Side-chain swaps in a minibinder against a FeoA-like protein

The target is a bacterial protein containing a FeoA-like domain, a fold associated with ferrous iron transport. Its modelled binding site combines an exposed beta strand, the neighbouring sheet surface and a flanking helix.

Target sequence: MERPLAFADQGSTVRISGIKLKRQDTVHHLENLGFVEGGEVRVVADQLGNLIVEIKGSRVAINRATAMKVMVS

Starting minibinder, 79 residues: QKLLKSENKDIIVAIEAGEGMLAVRIKDGKFIFLRLDGSEEVFENLEEFMKFVREELREEFKLTEKDIEEVENFLSQFQ

Folding the sequences together gives this model.
């Protein structure tokens, strides 16, 4: 059962199930950063509505609005 | 905020702004603009990057002044 990445607990590791953003260039950017189906994401911090995650050994910061559209299971 | 700065010496920041997404890698104090085609453009600091945003990206991404202010504010957290 999937849910937004924005709701994942800090310190948890979750797995990407999809991206619900409509613009394909934005989706492609996120996929290039490692946000691909089946990929693991560790939630490092949630500060002022922004998430910092670790994905494929890199740190990535995304805003809450984007994190609401990145789906995890 | 000091924790974010000290722990994020190499971070990619993805910001939905205007009609697209700005992807910027912040490494060693430099701002590296990442395009979808894999090309990169390096700026020495936030001020130089924001000049590029205003002069080159504003029309490309249809950025409002509010969008630009939000990008600058967000990126300033990682200095």
């Amino acid at each position: 059962m999937e849910r937004p990445l924005a709701f994942a607990d800090q310190g948890s590791t979750v797995r990407i199930s999809g991206i619900k953003l409509k613009r394909q260039d934005t989706v492609h950017h996120l996929e290039n950063l490692g946000f691909v189906e089946g990929g693991e994401v560790r939630v490092v911090a949630d500060q002022l509505g922004n998430l910092i995650v670790e994905i494929k050994g890199s740190r990535v910061a995304i805003n809450r609005a984007t994190a609401m559209k990145v789906m995890v299971s | 905020q000091k924790l974010l700065k000290s722990e994020n010496k190499d971070i990619i920041v993805a910001i939905e702004a205007g009609e697209g997404m700005l992807a910027v890698r912040i490494k060693d104090g430099k701002f590296i603009f990442l395009r979808l085609d894999g090309s990169e453009e390096v700026f020495e600091n936030l001020e130089e990057f924001m000049k590029f945003v205003r002069e080159e990206l504003r029309e490309e991404f249809k950025l409002t002044e509010k969008d630009i202010e939000e990008v600058e504010n967000f990126l300033s957290q990682f200095q």

All structures and binding effects described here were predicted by computation, and none is an experimental finding.

In the starting model, the binder's first strand lay alongside the target's, with binder I12 and A14 making backbone hydrogen bonds to the stretch from target R59 to A61. Binder M21 and L36 rested against the target helix around H29, while binder L4, I11 and F78 gathered around target I52. Each variant made a single swap in the best design so far.

The first variant, E16D, shortened a glutamate on the binder's first strand that only grazed target L21 and T66. Once it was introduced, the predicted interaction remained about the same. D16 made a backbone hydrogen bond to target T66, and binder Q1 gained a hydrogen bond to target Q47. New contacts need not add up to a better design, and the swap was set aside.

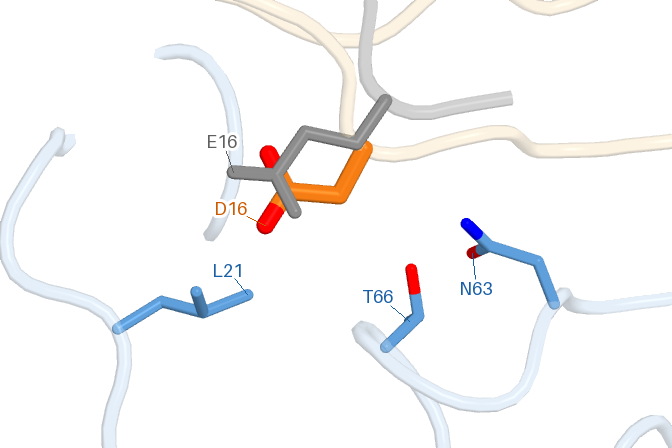
E16D beside target L21, N63 and T66, with the old side chain in gray, the new one in orange and target residues in blue. Dashes in these pictures mark polar contacts in a single prediction; some don't hold up in repeat predictions, and the text doesn't count them.

I11W replaced a first-strand isoleucine that nestled against target I52, R59, V60 and A61. With tryptophan in place, predicted binding was far weaker than for the starting design. W11 still touched I52 and R59 but had lost V60 and A61, suggesting that the broad ring could not settle where the compact, branched side chain had.

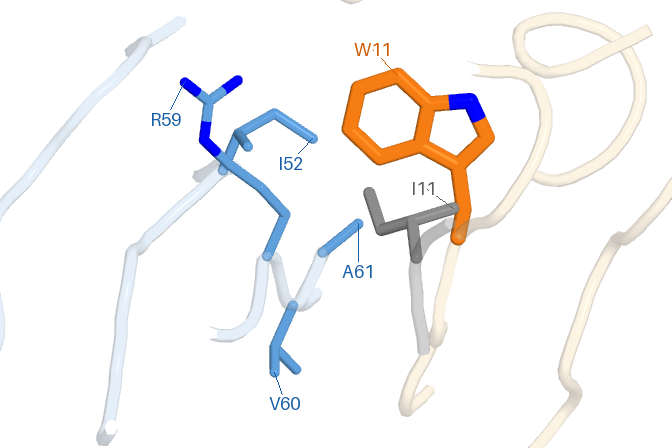
I11W with target I52, R59, V60 and A61.

L4Y changed a leucine in the binder's first helix that leaned on target I52. The takeaway was that modelled binding held steady. Tyrosine leaned on the same residue, so its ring probably supplied a comparable nonpolar surface. Leucine was retained.

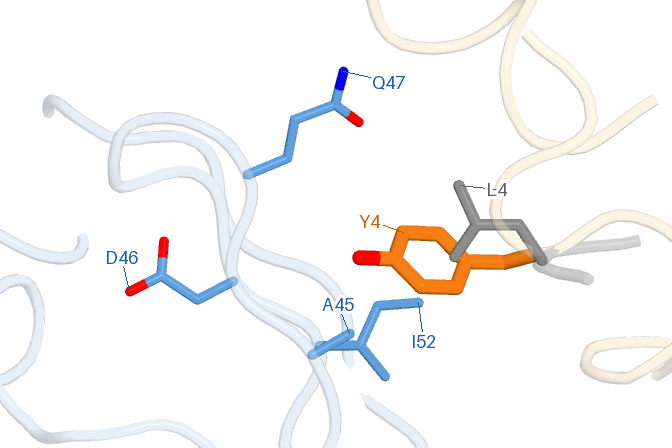
L4Y near target A45, D46, Q47 and I52.

D10I removed the charge from a first-strand aspartate in marginal contact with target R59. In this binder, it was a predicted setback for binding. I10 was equally peripheral, but binder L3 replaced L4 against target I52, and binder I11 lost target V60. The cost may have come from this shifted packing, or from losing a longer-range attraction to the arginine.

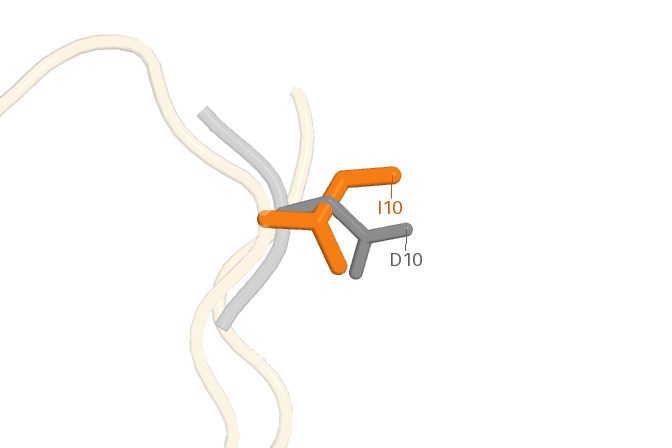
D10I, with no target residue near enough to be drawn.

L36V trimmed a binder loop leucine that lay against target D25, H28 and H29 and hydrogen-bonded to H29 through its backbone. With valine, computed binding was essentially unchanged, and the swap was not kept. V36 rested only on H29, while binder L34 picked up a backbone hydrogen bond to that histidine. Leucine's longer reach appeared to be dispensable.

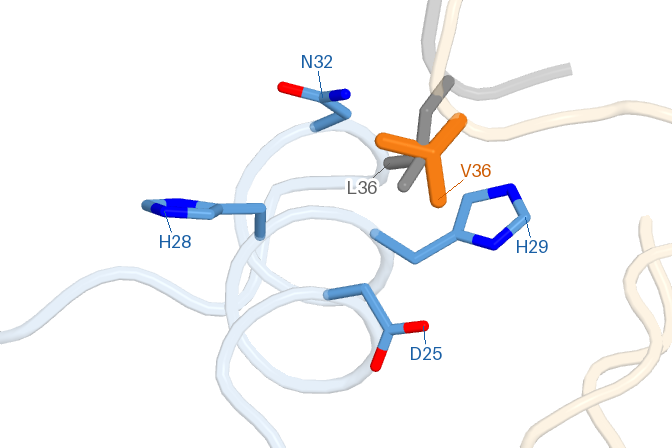
L36V with target D25, H28, H29 and N32.

R35Y exchanged an arginine on the binder's third strand that just brushed target H29. It yielded a binder expected to grip about as firmly as the starting design, which stayed in place. Tyrosine also only brushed H29, consistent with a side chain that contributed little to the interface.

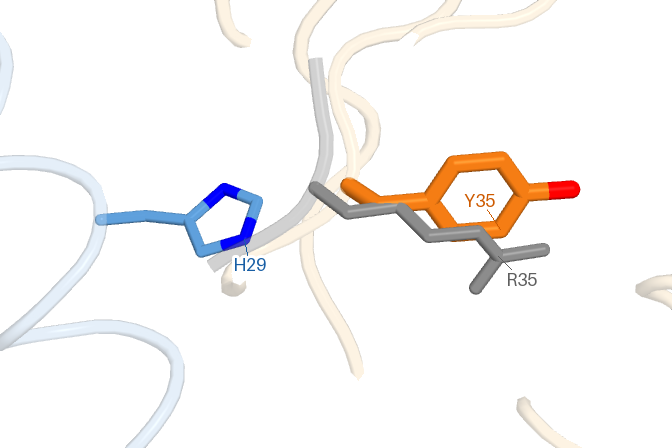
R35Y next to target H29.

I11H put histidine in place of the isoleucine seated on target I52, R59, V60 and A61. Once it was introduced, the modelled interaction weakened sharply. H11 kept only I52. A flat, polar ring was probably a poor substitute for branched hydrocarbon on this surface.

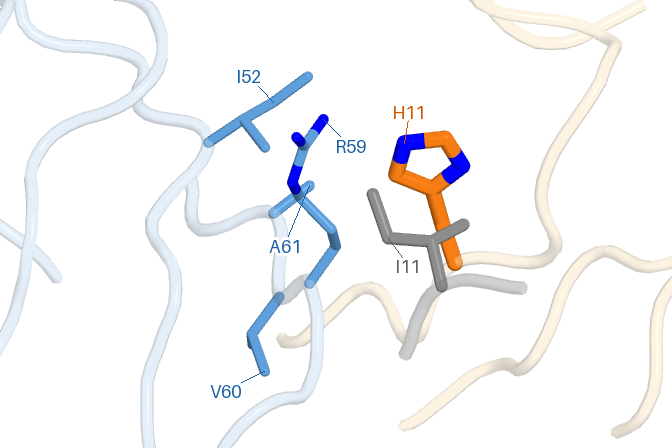
I11H with target I52, R59, V60 and A61.

K9S changed a lysine in the loop before the binder's first strand, where it had no persistent contact with the target. With serine in place, predicted binding was stronger than for the starting design, and this became the best design so far. S9 had no lasting contact either, so the contacts did not explain the gain. Serine may have suited the loop's shape better. Subsequent variants all carried K9S.

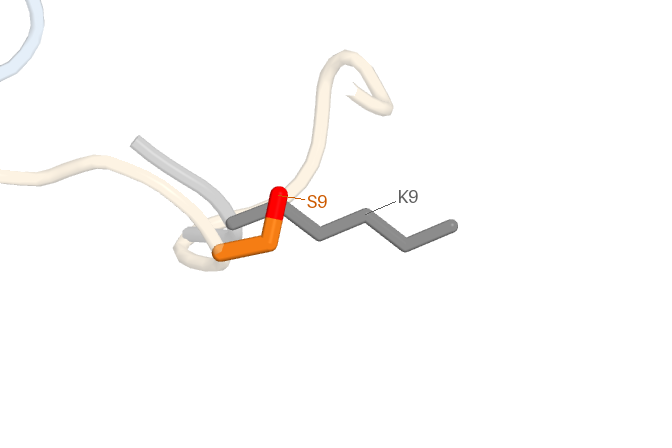
K9S, with no target residue close enough to show.

I11Y placed tyrosine at the strand position where isoleucine met target I52, R59, V60 and A61. Here the prediction was that binding deteriorated greatly against the K9S design. Y11 retained only I52 and R59, and a new backbone hydrogen bond from binder E16 to target N63 did not compensate. Rings of differing size and polarity had all lost V60 and A61, which pointed to shape as their shared problem.

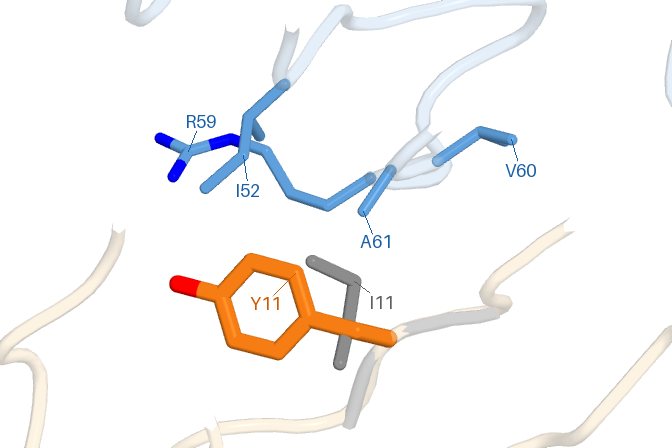
I11Y with target I52, R59, V60 and A61.

G18S added a side chain to a binder loop glycine that made no stable contact with the target. In this binder, it was a setback for predicted binding. Serine made no such contact either, leaving the cause unclear. Glycine can adopt backbone angles that other residues find costly, so loop strain was one possibility.

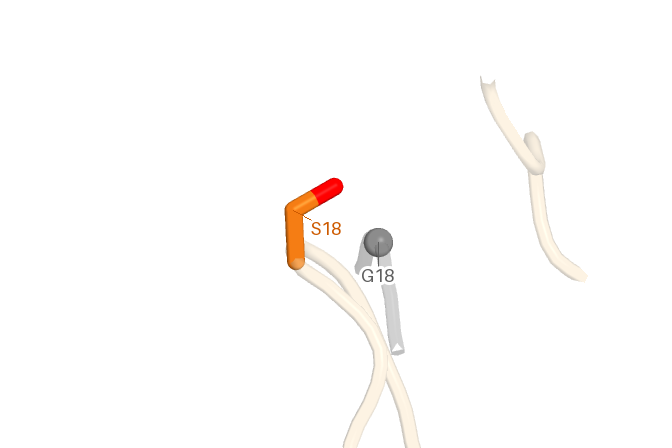
G18S, with no target residue within drawing distance.

A14F enlarged a first-strand alanine whose backbone paired with target A61. With phenylalanine, computed binding weakened severely. Yet the backbone pairing survived, and the ring touched target H29, L30, L33, V60 and I62. It was probably crowded between the target's helix and strand, so more contact did not mean a better fit.

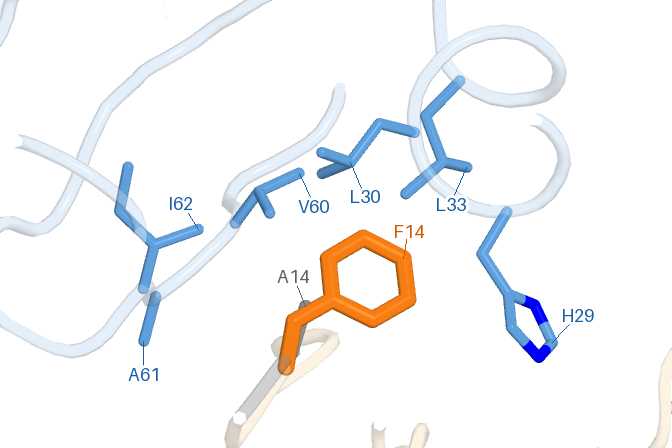
A14F among target H29, L30, L33, V60, A61 and I62.

L36D introduced an acid where the binder's loop leucine lay on target D25, H28 and H29. It yielded a binder predicted to grip less firmly than the best design so far. D36 touched only H29. Valine had given up the same contacts without penalty, so the likelier cause was charge, through repulsion from target D25 or the cost of partly shielding a carboxylate from water.

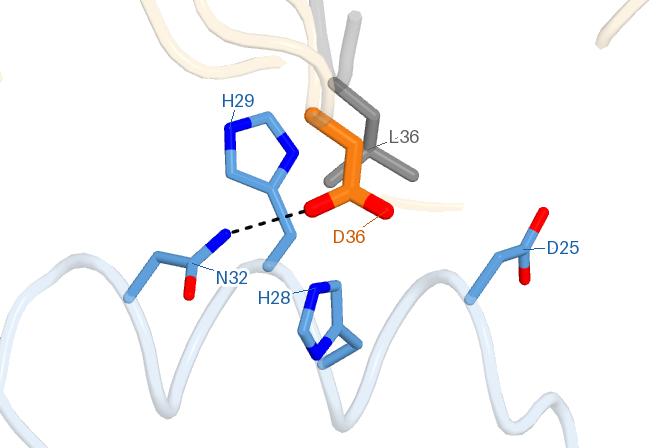
L36D with target D25, H28, H29 and N32.

R35S shortened the third-strand arginine that skimmed target H29. Once it was introduced, the predicted interaction persisted much as before, and arginine was retained. S35 still skimmed H29, binder L34 gained a backbone hydrogen bond to it, and binder V13 lost contact with target A61. Since tyrosine was also tolerated, position 35 seemed fairly indifferent to size and to losing its charge.

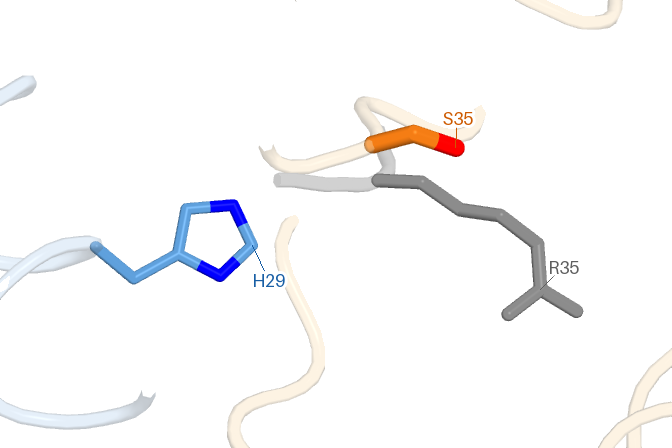
R35S next to target H29.

V13F replaced a first-strand valine that sat against target A61. With phenylalanine in place, modelled binding was far weaker than for the best design so far. F13 still reached A61, but binder I11 lost target I52, binder F78 lost target A61, and binder E16 lost a backbone hydrogen bond to target T66. These scattered losses suggested that the added bulk had pushed neighbouring parts of the interface apart.

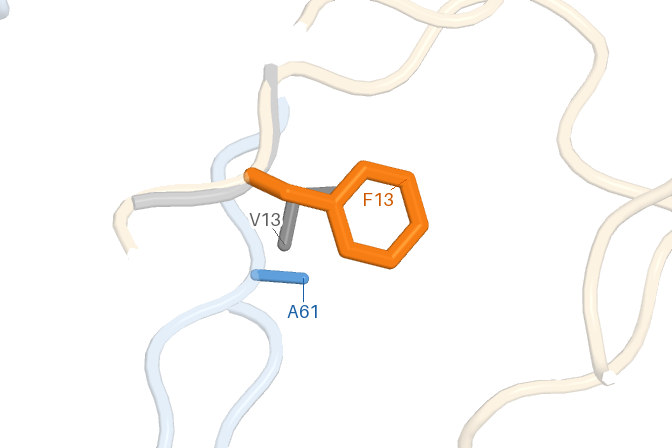
V13F beside target A61.

V13W exchanged the same valine, resting on target A61, for tryptophan. The takeaway was that predicted binding deteriorated badly. The binder could not be placed reliably on the target, so no new contacts could be interpreted. Taken with phenylalanine, the result suggested too little room for a large ring.

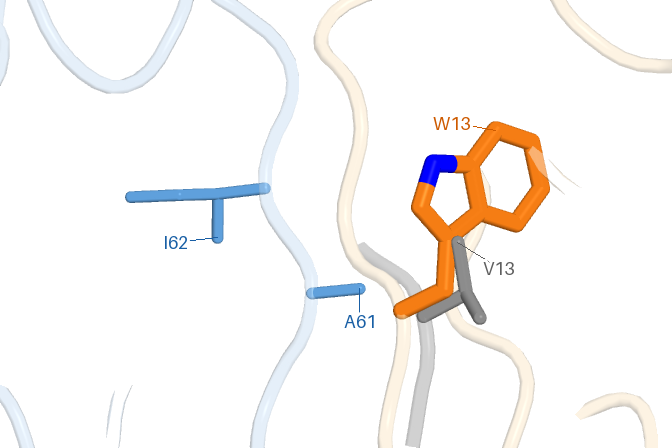
V13W with target A61 and I62.

I15M changed a first-strand isoleucine that only lightly touched target N63 and T66. Introduced into this binder, it was a predicted improvement for binding and was kept. M15 settled against N63, perhaps because its flexible, unbranched side chain reached further. Elsewhere, binder E16 formed a salt bridge with target K69, binder Q1 hydrogen-bonded to target Q47, and the backbone of binder L34 bonded to target H29, while binder V13 lost target A61. The Q1, L34 and V13 changes had also appeared in neutral variants, making the methionine packing and the salt bridge the more plausible contributors.

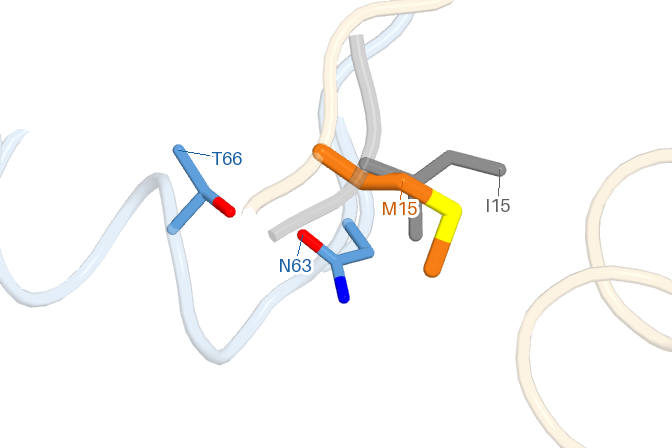
I15M with target N63 and T66.

The best design overall combined K9S and I15M. It was predicted to bind far better than the starting design, and its interface was modelled with confidence.

Final sequence: QKLLKSENSDIIVAMEAGEGMLAVRIKDGKFIFLRLDGSEEVFENLEEFMKFVREELREEFKLTEKDIEEVENFLSQFQ

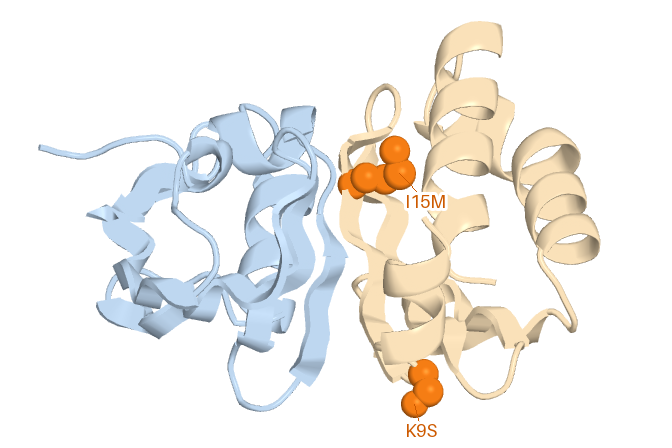
The final complex, with the target in pale blue, the binder in pale orange and the side chains changed by K9S and I15M as orange spheres.

For this target, the predictions favored a binder strand that paired its backbone with target R59 and A61 through positions 12 and 14. Along that strand they favored compact side chains: branched, nonpolar isoleucine at 11, valine at 13 and small alanine at 14. Every ring tried at those positions was very costly. Further along, they preferred flexible methionine at 15 against target N63, with glutamate at 16 able to reach target K69.

Around the strand, nonpolar binder residues covered the site, with L4, F74 and F78 on the sheet side and M21, A23 and L36 against the helix, although of these only positions 4 and 36 were varied. Position 4 accepted tyrosine, and position 36 accepted valine but not aspartate. At the margins, the predictions favored serine at 9, aspartate at 10 and glycine at 18, even though these residues had little or no contact with the target.